# A nanobody on the helix and strand of a cyclophilin-like domain

The surface this nanobody covers is a helix, the strand that follows it and a neighboring loop. They belong to a bacterial cyclophilin-like domain-containing protein. Each binding verdict below is a prediction drawn from a modeled interface, so neither structures nor outcomes are measured.

Target: MIKDMQIDGTVLDVEWENNNTVKELKEELKQGEVTIQLSKYSDFEQVGELGKTYSSSDKRITAEAGDIMLYSGNKIVVFYGANTWEYTRIGKIKNLSKEEIKRLLSNSDVVLKIKME

Starting nanobody: QVQLQESGGGTVQPGGSLKLSCSAAPESGITIKAMGWFRQAPGQEREFVAGIRFSAVWTYYADSVKGRFTISRDNAMNAVYLQMNSVKAEDTAVYYCAAPTENGKILRAESYNYWGQGTQVTVSS

Structure prediction before any mutation:
Amino acid sequence: MIKDMQIDGTVLDVEWENNNTVKELKEELKQGEVTIQLSKYSDFEQVGELGKTYSSSDKRITAEAGDIMLYSGNKIVVFYGANTWEYTRIGKIKNLSKEEIKRLLSNSDVVLKIKME
Amino acid sequence: QVQLQESGGGTVQPGGSLKLSCSAAPESGITIKAMGWFRQAPGQEREFVAGIRFSAVWTYYADSVKGRFTISRDNAMNAVYLQMNSVKAEDTAVYYCAAPTENGKILRAESYNYWGQGTQVTVSS
């Protein structure tokens, strides 16, 4: 099991998308690791800055709880509800139920850590 | 237009710990978005040690120091730290902090436009 992501110490098993965004992110993660302060936005997402702009192929997508998206080329979004907007997929949380995801993400702003192991 | 000052160098035994600090004093209107630590042993080129970006906190380490050194910063003070644990004889060098003018490749010395004067770290048994 690859443990590339944590939110507030909870380890996430993420199924990564196969696209240029994820390829670029993985190349940076070979050299470093990132900690991102996320902020709740509306009742369905946590959003934070990635610190650089990645290649994107935005499409109109209905995101659901557990989806991880790139927004506007430079923001990472982790969903605990649904929204339809222009996103590029990054991945999907596989080891938590939608109820567990909502408990993790809906109460307070969280800290996302991403690293390769 | 960015003044950098290292401190905290000295002599340390193998296996010991040392903490380096770098304070930055940018001129008005200049925002520092990243900083790095480099080191240079006599007769060697400067080599990357660790780097940190400020917006999303990306941290980077040379393979030779991963798991032993930790880079961190104080958001309020434009200060960056290098915690050196489990030091080895090959860590003996002059340590420089540095800052780029623009986003660049953090591992590459060529991306850095401002450099401190350096602080000596000596690991001796």

Numbering runs sequentially along each chain, with no antibody scheme, and every swap is in the binder.

The binder's CDR2 loop makes most of the contact. Its Val57 and Thr59 form backbone hydrogen bonds with the target's strand at Thr35 and Glu33. Between them, Trp58 lies against the target's Leu25, Glu28, Leu29 and Gly32 through Val34, and hydrogen-bonds to the backbone of its Leu50. The binder's Tyr60 and, from CDR3, Leu107 meet the end of the helix.

## The helix end and its surroundings

Do Tyr60→Val and Leu107→Lys disrupt association with the target?

Prediction: Yes, severely. Tyr60 hydrogen-bonds to the target's Glu28 and covers its Gln31 and Gly32, while Leu107 also rests on Gln31. The candidate has no reliable placement, perhaps because a short valine and a charged lysine replace that cover poorly.

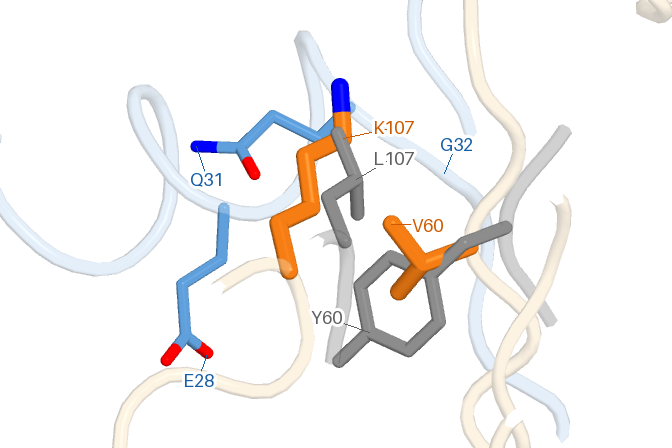
Tyr60→Val and Leu107→Lys beside the target's Glu28, Gln31 and Gly32, with old side chains gray, new ones orange and target residues blue. In every panel, a dashed line is a polar contact in that particular model; the description keeps to bonds found in a majority of the models.

How does the candidate with Ser55→Gln and Leu107→Ser fare against the starting design?

Prediction: About equally, so neither swap is kept. Ser55 only grazes the target's Glu49 and Gly51, whereas the longer glutamine settles against Gly51. Serine at 107 gives up the contact with the target's Gln31. Either both changes matter little or they cancel.

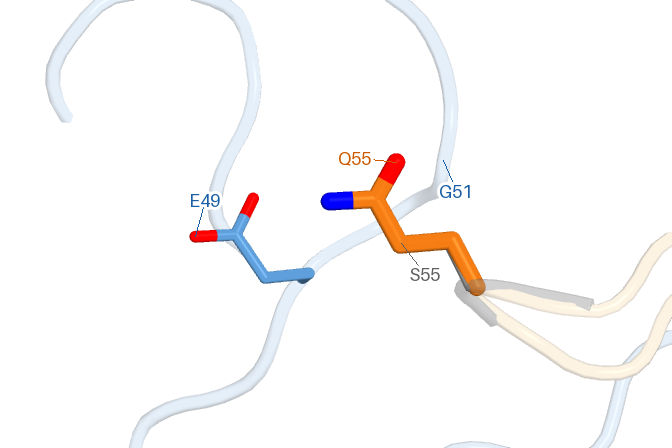
Ser55→Gln near the target's Glu49 and Gly51.

Can Arg53→Tyr with Thr59→His out-bind the starting design?

Prediction: No, it falls far short, with no dependable pose. Arg53 brushes the target's Glu28, and Thr59 pairs with its Glu33 backbone. Losing a positive charge near an acid could hurt, as could a ring beside the strand.

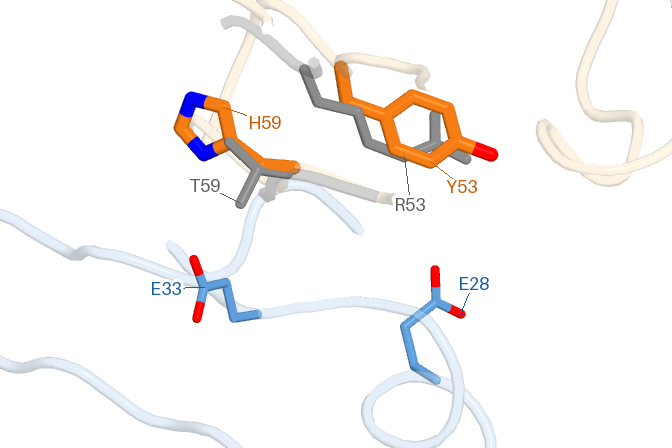
Thr59→His and Arg53→Tyr with the target's Glu28 and Glu33.

Do Tyr60→Ser and Leu107→Phe weaken association?

Prediction: Yes, greatly, and the binder's position becomes uncertain. Serine keeps a hydroxyl but lacks the ring that spans the target's Glu28, Gln31 and Gly32. Phenylalanine in place of Leu107, beside the same Gln31, apparently cannot compensate.

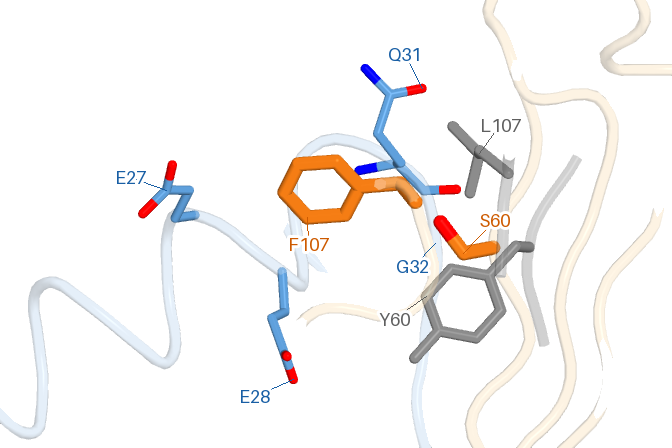
Tyr60→Ser and Leu107→Phe by the target's Glu27, Glu28, Gln31 and Gly32.

## The strand and the tryptophan site

How does Ser55→Arg with Val57→Asn compare with the starting design?

Prediction: Much worse, and no clear binding arrangement emerges. Val57 bonds to the target's Thr35 through its backbone, and asparagine is generally less inclined to form a strand. Arginine also brings bulk where Ser55 hardly meets the target's loop. Either could be responsible.

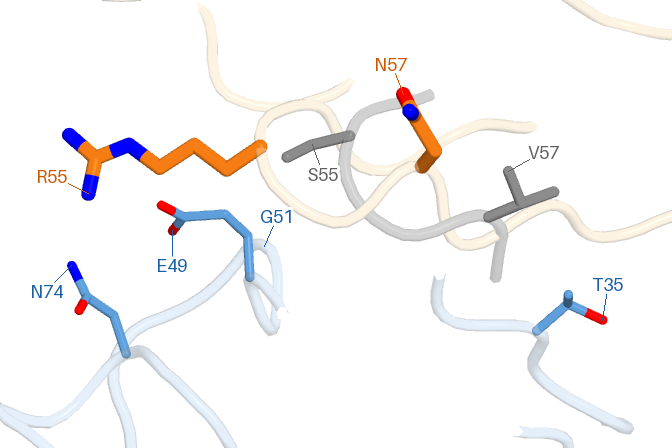
Ser55→Arg and Val57→Asn among the target's Thr35, Glu49, Gly51 and Asn74.

Can Arg53→Lys, Val57→Ala and Leu107→Phe together out-bind the starting design?

Prediction: No, they fall short. Lys53 turns a faint touch on the target's Glu28 into a salt bridge. Ala57 keeps the backbone bond to its Thr35 and nestles against that residue, and Phe107 still meets its Gln31. These contacts do not explain the decline.

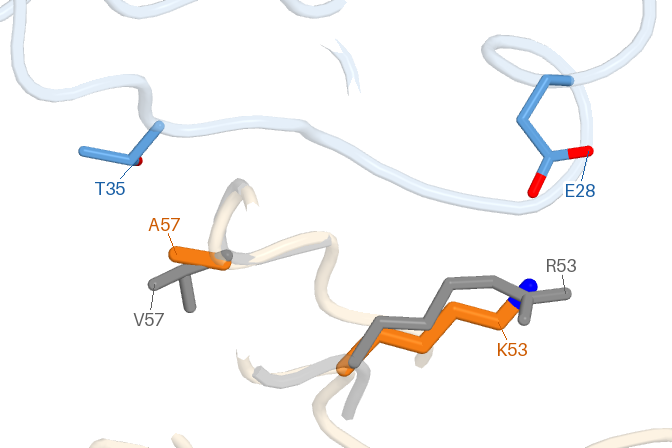
Val57→Ala and Arg53→Lys next to the target's Thr35 and Glu28.

Do Trp58→Phe and Tyr60→Thr disrupt association?

Prediction: Yes, badly, leaving no trustworthy pose. Phenylalanine offers less surface than tryptophan to the target's Leu25, Leu29 and Val34, and has no ring NH for the Leu50 backbone. Threonine removes the ring over the helix end. Shrinking both aromatics probably costs too much contact.

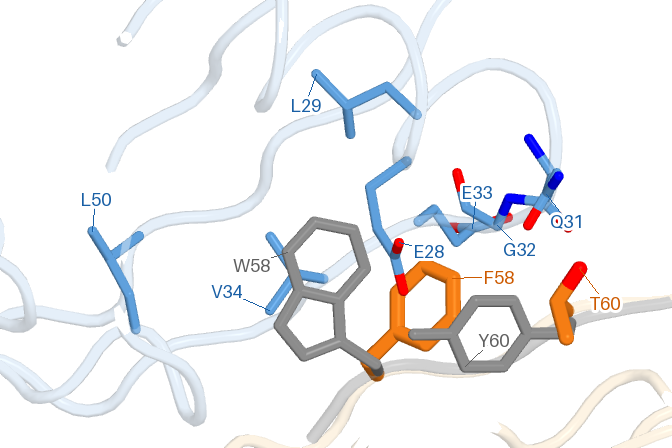
Trp58→Phe and Tyr60→Thr, laid onto the earlier design's pose, with the target's Glu28, Leu29, Gln31 through Val34, and Leu50.

How do Thr59→Leu and Tyr60→Phe fare against the starting design?

Prediction: Better, and this becomes the best design so far. Leu59 preserves the backbone bond to the target's Glu33. Phe60 loses the hydrogen bond to the target's Glu28 but still covers that residue, Gln31 and Gly32, suggesting that the ring matters more than the hydroxyl.

Nearby, the binder's Tyr61 gains a backbone bond to the target's Gln31, which may help by extending the strand pairing. Trp58 loses touch with the target's Glu33, and Arg53 now leans on the target's like-charged Lys52. Neither swap can be credited alone.

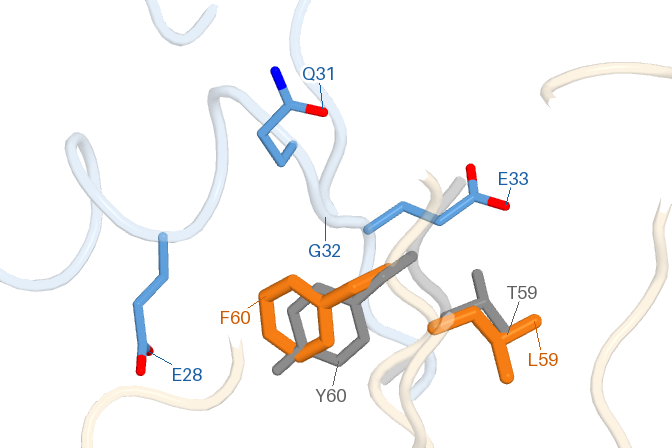
Tyr60→Phe and Thr59→Leu along the target's Glu28, Gln31, Gly32 and Glu33.

Can Ser55→His, Trp58→His and Phe60→Tyr out-bind the best design so far?

Prediction: No, the candidate falls far short and has no settled placement. Tyrosine at 60 is accommodated in the starting design, so suspicion falls on the histidines. One is a small, polar substitute for Trp58 against the target's Leu25, Leu29 and Val34, and the other adds a ring near its Gly51.

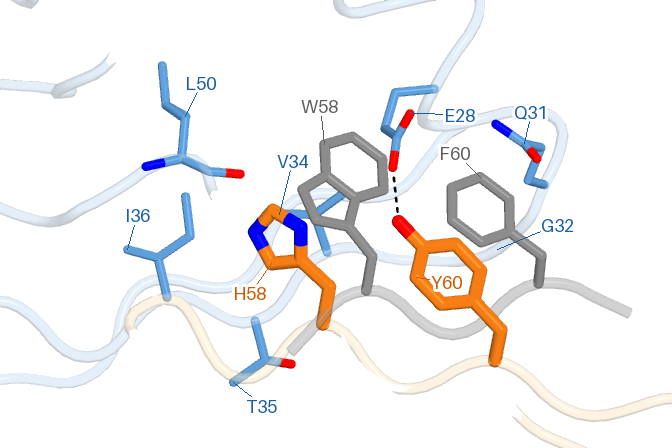
Trp58→His and Phe60→Tyr with the target's Glu28, Gln31, Gly32, Val34, Thr35, Ile36 and Leu50.

## The neighboring loop

Do Arg53→Lys and Ser55→Arg weaken association relative to the best design so far?

Prediction: Yes, sharply. In that design Arg53 forms a salt bridge with the target's Glu28. Lysine keeps it and sheds the close approach to the target's Lys52, while Arg55 reaches the target's Glu49 more firmly than serine, though without a salt bridge. Nothing in these contacts accounts for so large a drop.

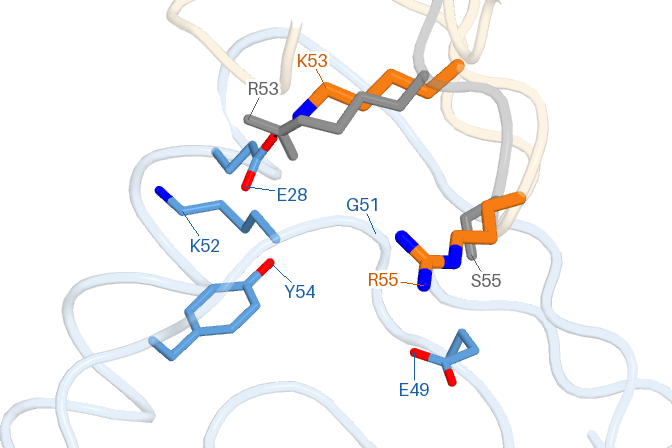
Arg53→Lys and Ser55→Arg near the target's Glu28, Glu49, Gly51, Lys52 and Tyr54.

How does the CDR3 trio Asn103→Leu, Ile106→Val and Asn113→Asp compare with the best design so far?

Prediction: It fares better, and all three swaps carry forward. Position 103 trades a hydrogen bond to the target's Thr53 backbone for contact with its Lys52, against which the binder's Arg53 no longer presses. Leucine may suit the lysine's hydrocarbon stem. Positions 106 and 113 make no lasting target contact before or after, though indirect effects remain possible.

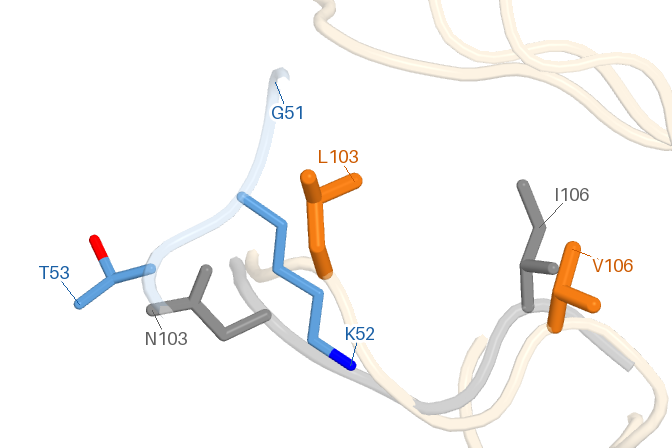
Asn103→Leu and Ile106→Val by the target's Gly51, Lys52 and Thr53.

## Side chains along the paired strand

Can Ala56→Ile with Leu59→Ile out-bind the best design so far?

Prediction: No, it is far weaker, without a reliable pose. Ala56 sits against the target's Leu50, where there may be little room for isoleucine. The swap at 59, opposite the target's Glu33, looks milder but is not tested alone.

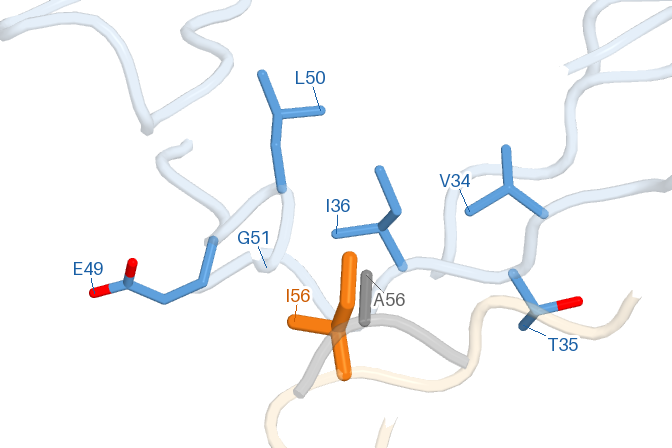
Ala56→Ile amid the target's Val34, Thr35, Ile36, Glu49, Leu50 and Gly51.

Do Ser55→His and Leu59→Asn disrupt association?

Prediction: Yes, severely, and the docking is uncertain. Asparagine may be a poorer support than leucine for the backbone pairing with the target's Glu33. Histidine again replaces a serine that just skims the target's loop, so the cause is ambiguous.

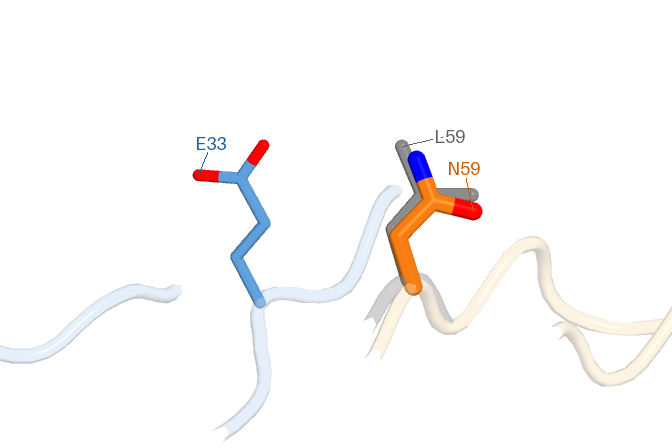
Leu59→Asn opposite the target's Glu33.

How do Ala56→Phe, Val57→Ile and Leu59→Phe fare against the best design so far?

Prediction: Much worse, with no convincing placement. All three enlarge residues that lie against the target, at its Leu50, Thr35 and Glu33 respectively. Crowding is plausible, especially at 56, where a methyl group already reaches Leu50.

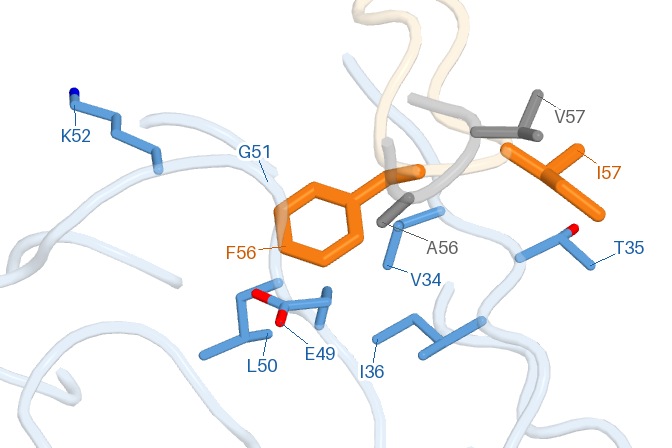
Ala56→Phe and Val57→Ile, laid onto the earlier design's pose, beside the target's Val34 through Ile36 and Glu49 through Lys52.

Can Val57→Thr with Leu59→Tyr out-bind the best design so far?

Prediction: No, it falls short. Both backbone bonds, to the target's Thr35 and Glu33, survive, and the more polar side chains add no contact. The contacts leave this loss unexplained.

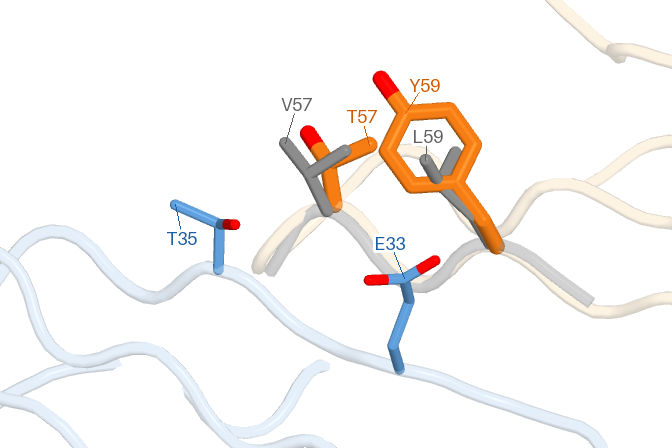
Leu59→Tyr and Val57→Thr facing the target's Glu33 and Thr35.

Do Ser55→Val and Leu59→Val disrupt association?

Prediction: No, they promote it, and both are kept. Val55 rests on the target's Gly51, which serine only grazes. Val59 retains the backbone bond to the target's Glu33 and now fits against that residue too. Trp58 gives up its hydrogen bond to the target's Leu50 but regains contact with Gly32 and Glu33. Compact, strand-favoring valines may allow a closer fit, though their contributions cannot be separated.

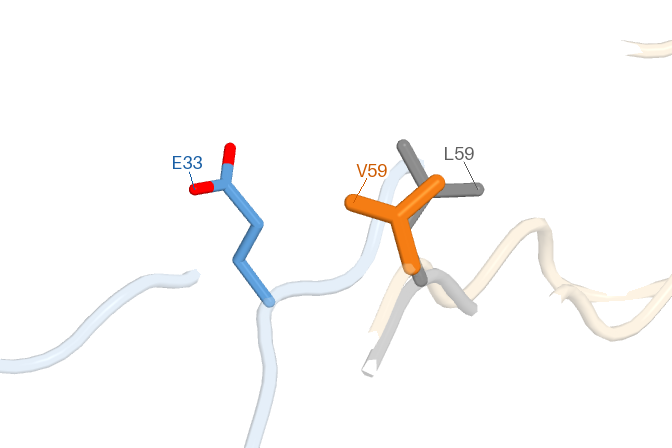
Leu59→Val alongside the target's Glu33.

## What this target wants from a binder

The best design overall carries Ser55→Val, Thr59→Val, Tyr60→Phe, Asn103→Leu, Ile106→Val and Asn113→Asp. It is predicted to bind far better than the start, with a confidently modeled interface.

Final nanobody: QVQLQESGGGTVQPGGSLKLSCSAAPESGITIKAMGWFRQAPGQEREFVAGIRFVAVWVFYADSVKGRFTISRDNAMNAVYLQMNSVKAEDTAVYYCAAPTELGKVLRAESYDYWGQGTQVTVSS

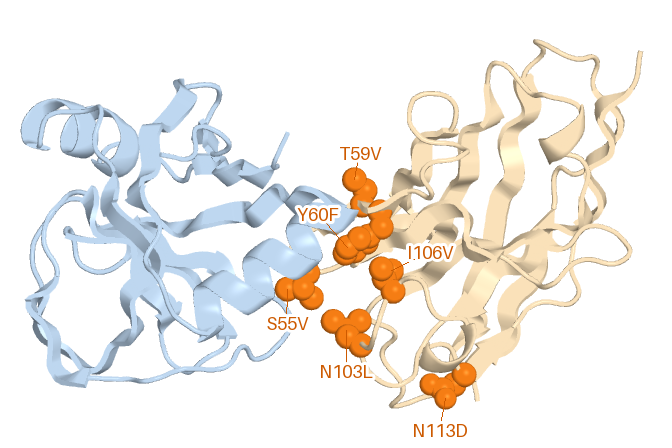
The final complex, target pale blue and binder pale orange, with side chains that differ from the start as orange spheres.

The predictions favor a CDR2 that pairs its backbone with the target's Glu33 and Thr35, using valines at 57 and 59. Between them belongs tryptophan at 58, against the target's Leu25, Leu29 and Val34. Position 60 favors an aromatic ring over the target's Gln31 and Gly32, with no apparent need for a hydroxyl.

Around this core, the favored binder has Ala56 at the target's Leu50, Val55 at its Gly51 and Arg53 salt-bridged to its Glu28. Leu107 meets the target's Gln31 but looks less essential. Leu103 comes from an improved candidate, yet is not among the final design's main contacts.

The predictions disfavor candidates that shrink 58, remove the ring at 60, enlarge 56, replace Arg53, or put arginine or histidine at 55. The same goes for asparagine at 57 or 59 and rings at 59. Since every candidate combines swaps, these are patterns to follow with care, and no single residue's effect is isolated.